Mutating a nanobody against a Nocardioides MOSC domain protein

The target was a MOSC domain-containing protein from unclassified Nocardioides.

Target sequence, possibly one domain of the protein: MPQFAFDIADVVDLGDDHEGITLIGPPIGTSGGLEIGDTLLVPTVEGDHTPCECVGFPLVDLGPERASWVRVSVGGVMLDEVLVGARATRQA

Starting nanobody, numbered sequentially along the chain: QVQLVETGGGLVQPGGSLRLSCTASGFTISSYAMTWYRQAPGKQRELVAVISSDGKHPNYTDSVRGRFTISRDNTKNMVYLQMNSLKPEDTAVYYCNVYATDSWGQGTQVTVSS

Co-folded model of the target and the binder:
């Protein structure tokens, strides 16, 4: 089964009512599924990957052209550490 | 063969209610977050609601929050969408899926018209 992955296009902090930071990007058509508690390998600006726990699926409004995009919240990484433009993948 | 079959759509007046069902076969939904999407004519498919595998963490887009309720029954391998206070802008084909996958069934048509 292919591993879940998507290319990070944006990262946002949804504030105190939402756990973690939210990664946003277009889905990859051959990706597998994702669930709360899964580990995502999140690319960082330092050039490595940080294992982060999936903690939620906030469905923030992204406008009509991005209405089907992935929106996944993760813990264990800070907003300014995430390398936008790179690929996050689910760890097996 | 992995398959998701959506049912329960129909024609309803504004303010009405419908309950959609999604039956999964060929895999067990209990390990996955499940979603409802919709696609209106001439528009891109959009996320509507998502629910965690244990059924305890639903989330909704702002346009449906407070009106729609996603739920699941893992023992029956089913997902549901209760739609209340329906508006003409809810008119669309509704699809269920595993979160963030690109494998689609035929969907079920919901039409809200006076």
């Amino acid at each position: 089964m292919p591993q879940f992955a998507f290319d990070i296009a944006d990262v946002v902090d949804l504030g105190d009512d939402h756990e973690g930071i939210t990664l946003i990007g277009p889905p990859i058509g051959t990706s597998g599924g994702l669930e709360i508690g899964d580990t995502l390998l999140v690319p960082t600006v330092e050039g490595d990957h940080t294992p982060c726990e999936c903690v939620g699926f906030p469905l923030v409004d992204l406008g009509p052209e991005r209405a089907s995009w992935v929106r996944v919240s993760v813990g264990g990484v800070m907003l300014d550490e995430v390398l936008v433009g790179a690929r996050a993948t689910r760890q097996a | 063969q992995v398959q998701l079959v959506e049912t329960g759509g129909g024609l309803v007046q504004p303010g009405g209610s419908l309950r959609l069902s999604c039956t999964a076969s060929g895999f067990t939904i209990s390990s996955y977050a499940m979603t409802w999407y919709r696609q209106a004519p001439g528009k891109q498919r959009e996320l509507v609601a998502v629910i965690s595998s244990d059924g305890k963490h639903p989330n909704y887009t702002d346009s449906v929050r407070g009106r729609f309720t996603i739920s699941r029954d893992n023992t029956k391998n089913m997902v549901y969408l209760q739609m209340n206070s329906l508006k003409p802008e809810d008119t669309a084909v509704y699809y269920c899926n595993v979160y963030a996958t690109d494998s689609w069934g035929q969907g079920t048509q919901v039409t809200v018209s006076s």

Every structure and outcome described here was predicted by a model, not observed in an experiment.

The first mutant combined A33H, V50W and N59L, and the predicted effect on binding was unfavorable. In the nanobody, A33 of CDR1 had made backbone hydrogen bonds to target L34 and E35. In CDR2, V50 had rested against target F57 and L59, and N59 had hydrogen-bonded to the backbone of target F57. The mutant could not be placed reliably. Larger side chains may have crowded this patch, but no single mutation could be blamed.

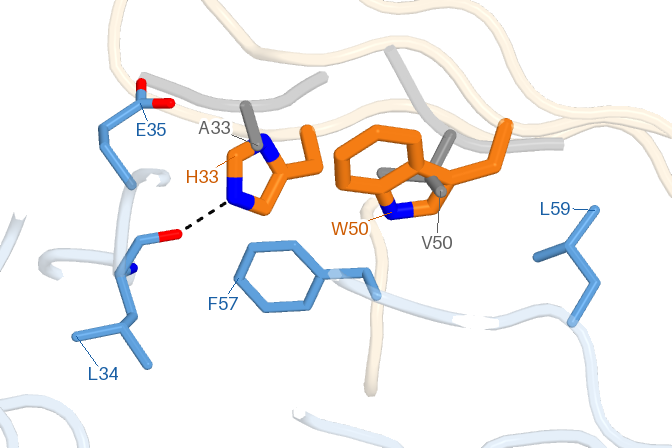
A33H and V50W with target L34, E35, F57 and L59, showing old side chains in gray, new ones in orange and target residues in blue. Here and below, any dashes link polar atoms that lie close in one sampled model; the text follows the consensus of the predictions, so the two can differ.

With H57Y in CDR2, predicted binding went down. The histidine had lain against target I36, whereas the tyrosine mutant found no dependable position on the target, so the contacts left the loss unexplained.

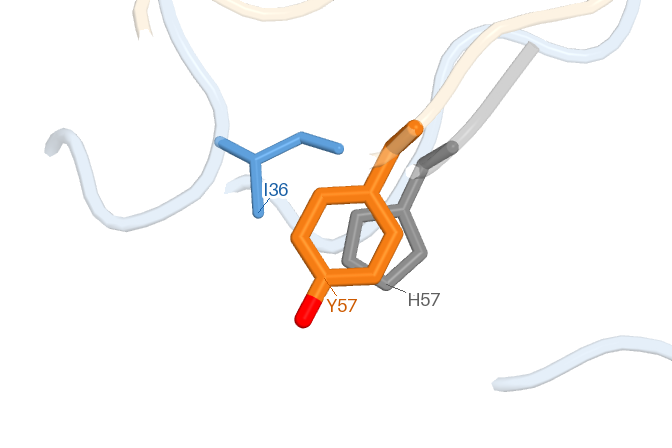
H57Y beside target I36.

Between the parent sequence and a mutant carrying S52R and A100R, the better predicted binder was the parent. S52 in CDR2 had only grazed target E35 and I36, while A100 in CDR3 had contacted target F4. The modelled complex became uncertain, perhaps because one or both sites could not accommodate a long, charged side chain.

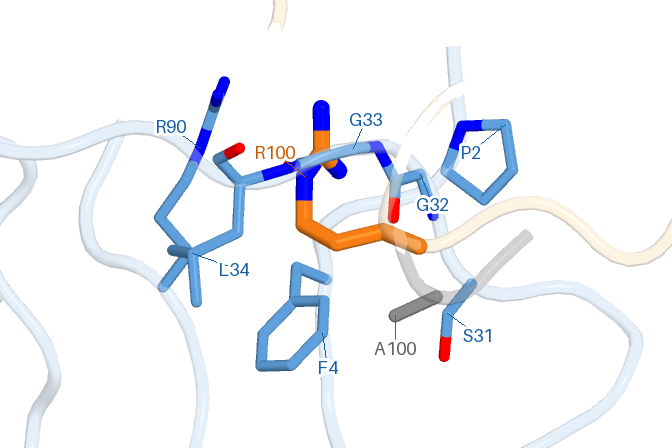
A100R laid onto the parent's pose, with target residues including F4, S31, G32 and L34.

Modelling D102G in CDR3 suggested far better binding, and this mutant became the parent sequence. The aspartate had pressed against target G29, while the glycine only brushed target I28 and G29. Elsewhere, nanobody F27 reached target M1, A33 packed against target E35, and framework R45 formed a backbone hydrogen bond with target S68. Nanobody H57 and T101 lost their packing against target I36 and G32, respectively. Removing a charge beside an uncharged target loop, or adding backbone freedom, may have let the whole nanobody settle differently.

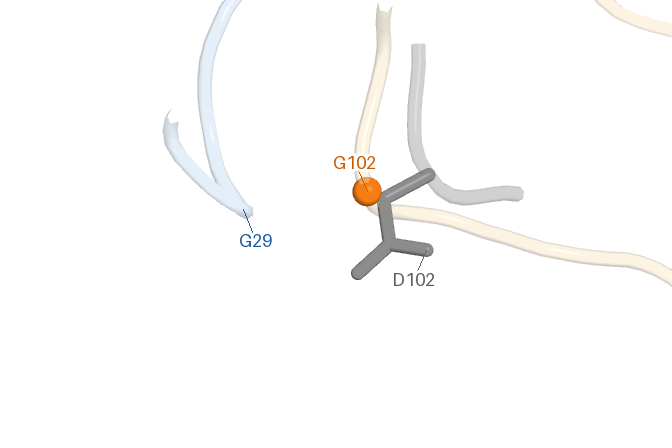
D102G beside target G29.

When H57Y was made in this new parent sequence, much predicted affinity was lost. The histidine now made only glancing contact with target I36, and the mutant again had no reliable placement. So light a contact did not account for so large a loss.

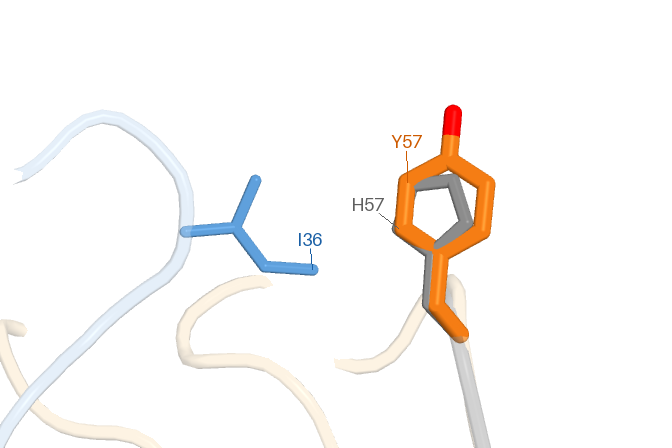
H57Y laid onto the parent's pose, with target I36.

The mutant carrying A100G and T101Y in CDR3 was predicted to bind better and was kept. Position 100 retained its backbone hydrogen bond to target S31. T101 had bonded to the backbone of target S31, whereas Y101 lay against target M1 and G32 and paired its backbone with that of the latter. Nanobody Y99 gained contact with target F4, Y37 met target S68, and L47 shifted its packing from target S68 to target L59. A broad aromatic ring plausibly suited the methionine and the exposed glycine backbone, although the two mutations were not tested apart.

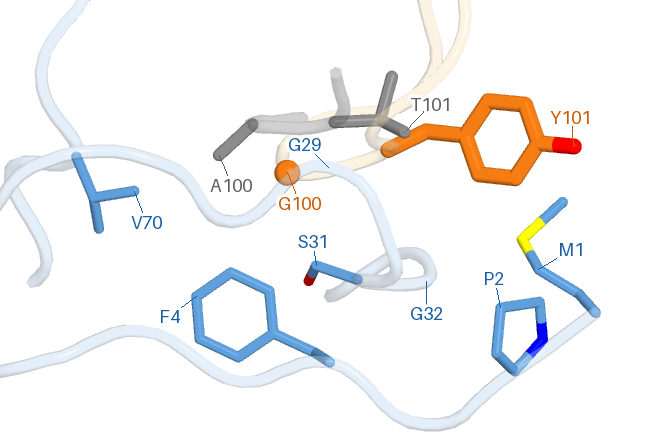
T101Y and A100G with target residues including M1, F4, S31 and G32.

V50F in CDR2 had a strongly unfavorable effect on computed binding. The valine had fitted against target F57 and L59, and no trustworthy complex emerged with phenylalanine. Both residues are hydrophobic, so size or shape was the likelier problem, consistent with the earlier mutant containing V50W.

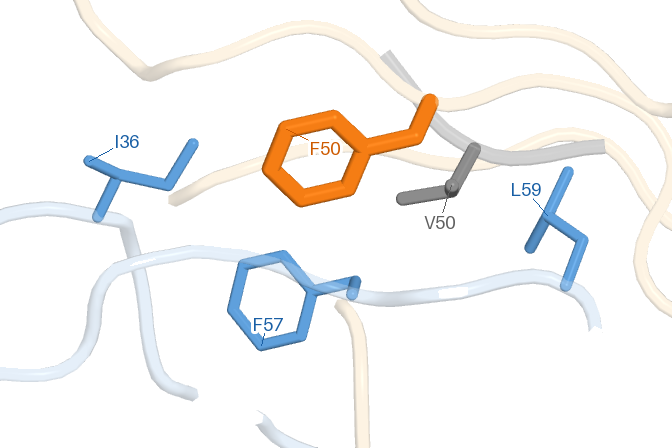
V50F with target I36, F57 and L59.

With S31D, H57Y and P58K together, predicted binding went up, and all three were carried forward. Position 31 in CDR1 only skimmed target E35 before and after, and position 58 in CDR2 made no lasting contact in either form. H57 had by now lost steady contact, but Y57 lay against target I36, G56 and F57 and hydrogen-bonded to the backbone of the last. Framework Q44 also picked up contact with target E65. Since H57Y alone had twice fared worse, its fit apparently depended on context. Replacing the neighboring proline may have freed the backbone, but S31D or the intervening CDR3 mutations could also have mattered.

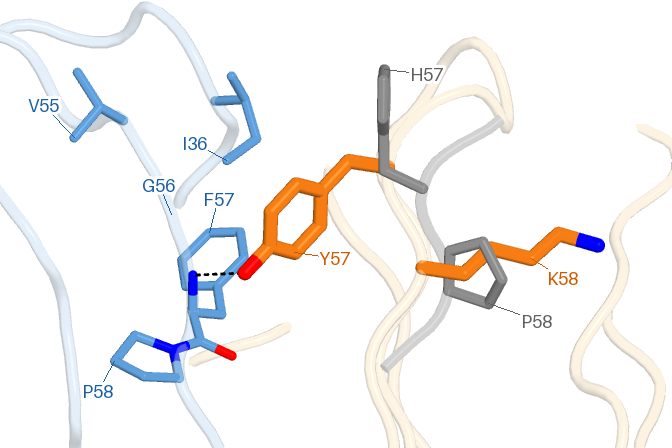
H57Y and P58K with target I36, V55, G56, F57 and P58.

Of the parent sequence and its Y99W mutant, the parent was by far the better predicted binder. Y99 in CDR3 had nestled among target F4, L34 and F57 and hydrogen-bonded to the backbone of target R71. Tryptophan kept the contacts with target L34 and F57 and touched target V70 and R71, but gave up that hydrogen bond and the contact with target F4. Nanobody Q44, V98 and Y101 also lost packing, which suggested that the larger ring disturbed the wider fit.

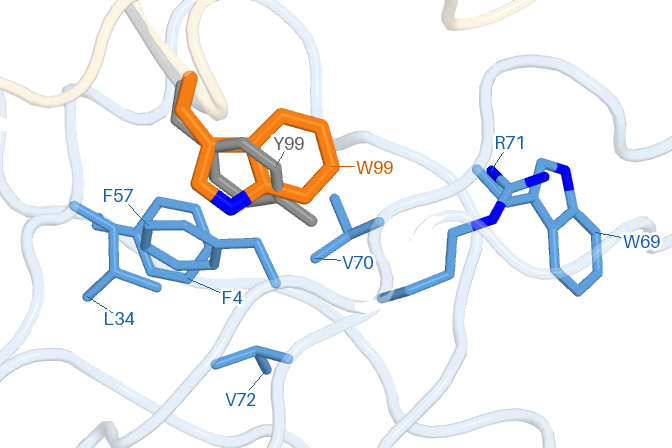
Y99W with target residues including F4, L34, F57, V70 and R71.

The calculation for Y99F with Y101R pointed to much poorer binding. Phenylalanine, lacking the hydroxyl, lost the hydrogen bond to target R71 along with the contact with target F4. Arginine preserved the backbone bond to target G32 but not the packing against target M1 and G32, and nanobody V98 also parted from target M1. Either mutation could have been responsible, though both replacements of Y99 had now lost the same two interactions.

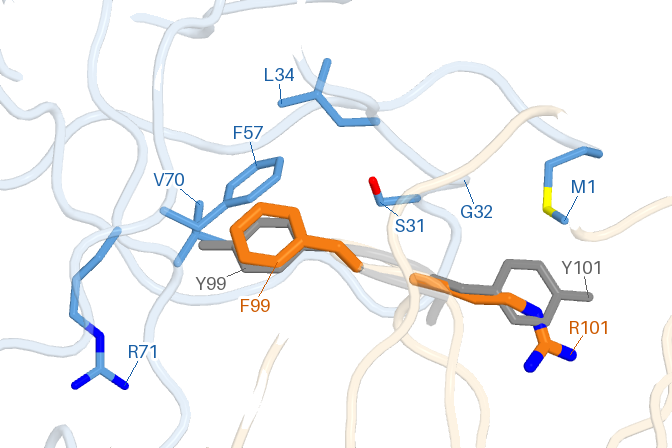
Y99F and Y101R with target residues including M1, G32, L34, F57 and R71.

As a result of Y57L, predicted affinity was neither clearly gained nor lost, and the parent sequence was retained. Leucine only brushed target I36, V55, G56 and F57, and the tyrosine's hydrogen bond disappeared. That bond and the close packing of the ring thus seemed dispensable when another sizable hydrophobic residue stood in.

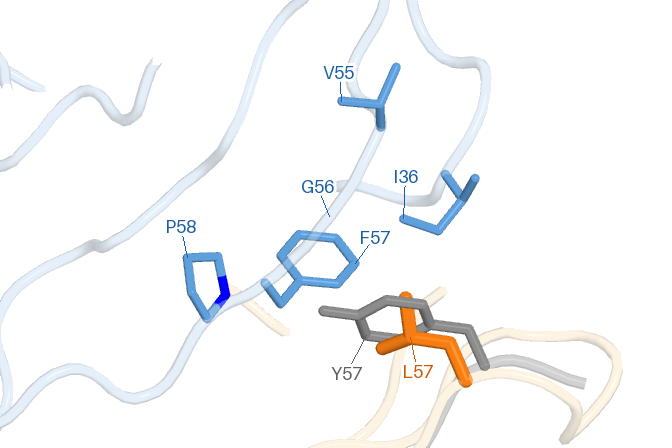
Y57L with target I36, V55, G56, F57 and P58.

The N59A mutant was expected to bind better and became the parent sequence. This CDR2 asparagine had hydrogen-bonded to the backbone of target F57 and touched target L59. Alanine kept only the latter contact, and nanobody Y99 lost its packing against target L34. No new contact explained the gain. Possibly the amide cost more to strip of water beside a hydrophobic patch than its hydrogen bond repaid.

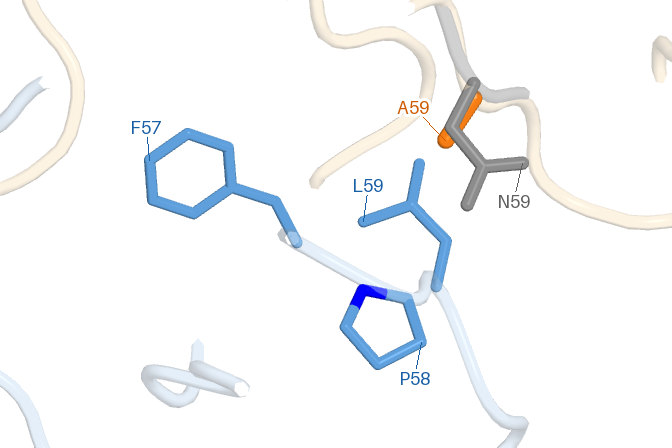
N59A with target F57, P58 and L59.

Pairing A33Y with G100I was highly unfavorable for predicted binding. Both original residues had brought their backbones close to the target, A33 bonding to target L34 and E35, and G100 to target S31. The mutant could not be positioned with confidence. Bulk at either site may have blocked this approach, as it may have in the mutants containing A33H and A100R, but none of these mutations was tried alone.

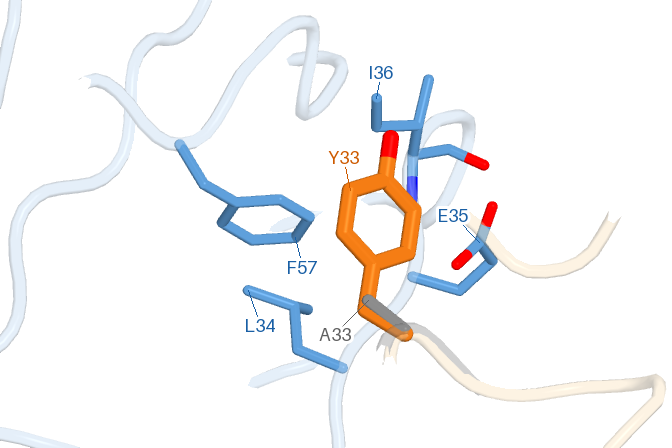
A33Y laid onto the parent's pose, with target L34, E35, I36 and F57.

With D31N, Y32L and Y57N, modelled binding fell steeply. In CDR1, D31 had scarcely reached target E35, but Y32 had covered target M1 and G33. In CDR2, Y57 had covered target I36, G56 and F57. Losing these two aromatic surfaces was a plausible cause, though the new complex was too uncertain to show it.

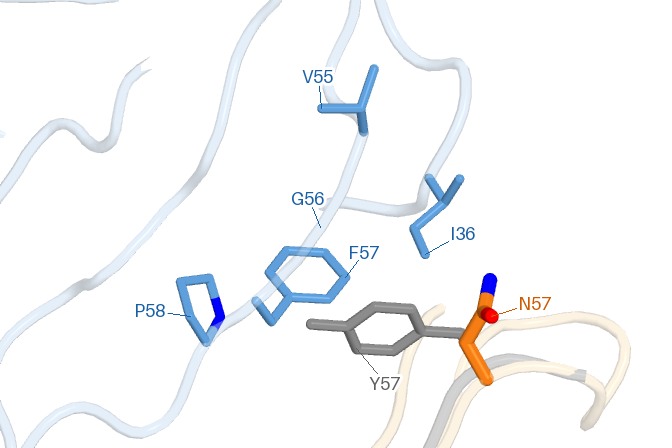
Y57N laid onto the parent's pose, with target I36, V55, G56, F57 and P58.

Between the parent sequence and Y57S, the prediction favored the parent as the better binder. Serine lost the tyrosine's packing and hydrogen bond, keeping only a faint touch on target I36. Because leucine had been tolerated without that bond, the loss probably reflected too little nonpolar bulk.

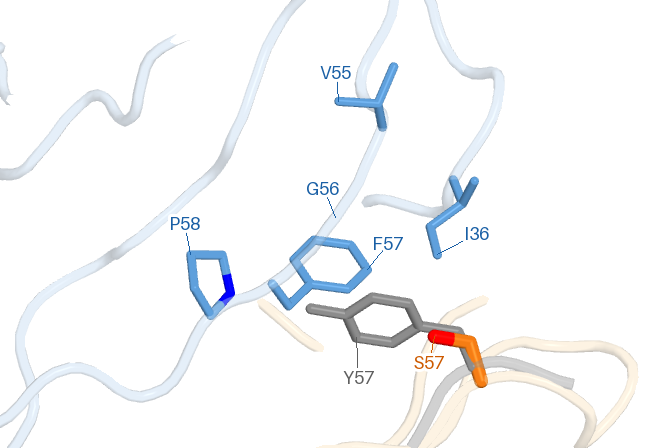
Y57S with target I36, V55, G56, F57 and P58.

Modelling V98G in CDR3 indicated far poorer binding. The valine had sat against target M1 and G33, and the glycine mutant gave no convincing complex. Removing the branched side chain may have both emptied that contact and loosened the backbone supporting nanobody Y99.

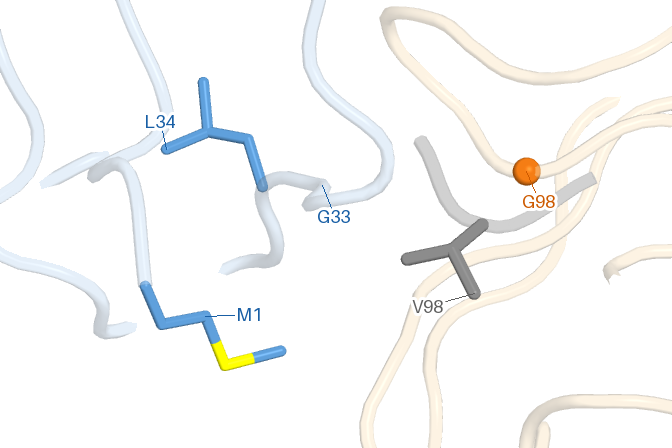
V98G with target M1, G33 and L34.

The best design overall was the N59A mutant, which carried S31D, H57Y, P58K, N59A, A100G, T101Y and D102G. It was predicted to bind far better than the starting nanobody, and its interface was modelled with confidence.

Final sequence: QVQLVETGGGLVQPGGSLRLSCTASGFTISDYAMTWYRQAPGKQRELVAVISSDGKYKAYTDSVRGRFTISRDNTKNMVYLQMNSLKPEDTAVYYCNVYGYGSWGQGTQVTVSS

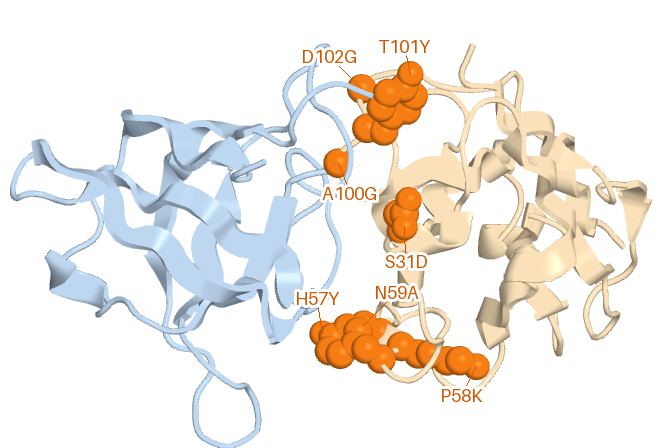
The whole final complex, with the target in pale blue, the nanobody in pale orange and side chains that differ from the start as orange spheres.

Against this target, the predictions favored a CDR3 that combined packing side chains with glycines. V98 and Y101, helped by F27 and Y32 of CDR1, gathered around target M1, while Y99 met target F4 and F57 and bonded to the backbone of target R71. G100 and G102 made backbone hydrogen bonds to target S31, and glycine in place of aspartate at 102 gave the largest predicted gain. Around target L34, F57 and L59, the favored nanobody residues were compact and nonpolar: A33, V50 and A59. Nanobody position 57 accepted tyrosine or leucine in the later background, although tyrosine introduced alone had been disfavored. Nanobody S53 bonded to target E35, and framework residues 44 to 47 held the target loop containing E65, A67 and S68.

The predictions argued against a large ring at nanobody position 50, serine at 57, glycine at 98 and replacement of Y99. Less certainly, because the evidence came from combined mutations, they also argued against bulk at 33 or 100 and against giving up the aromatic rings at 32 and 101.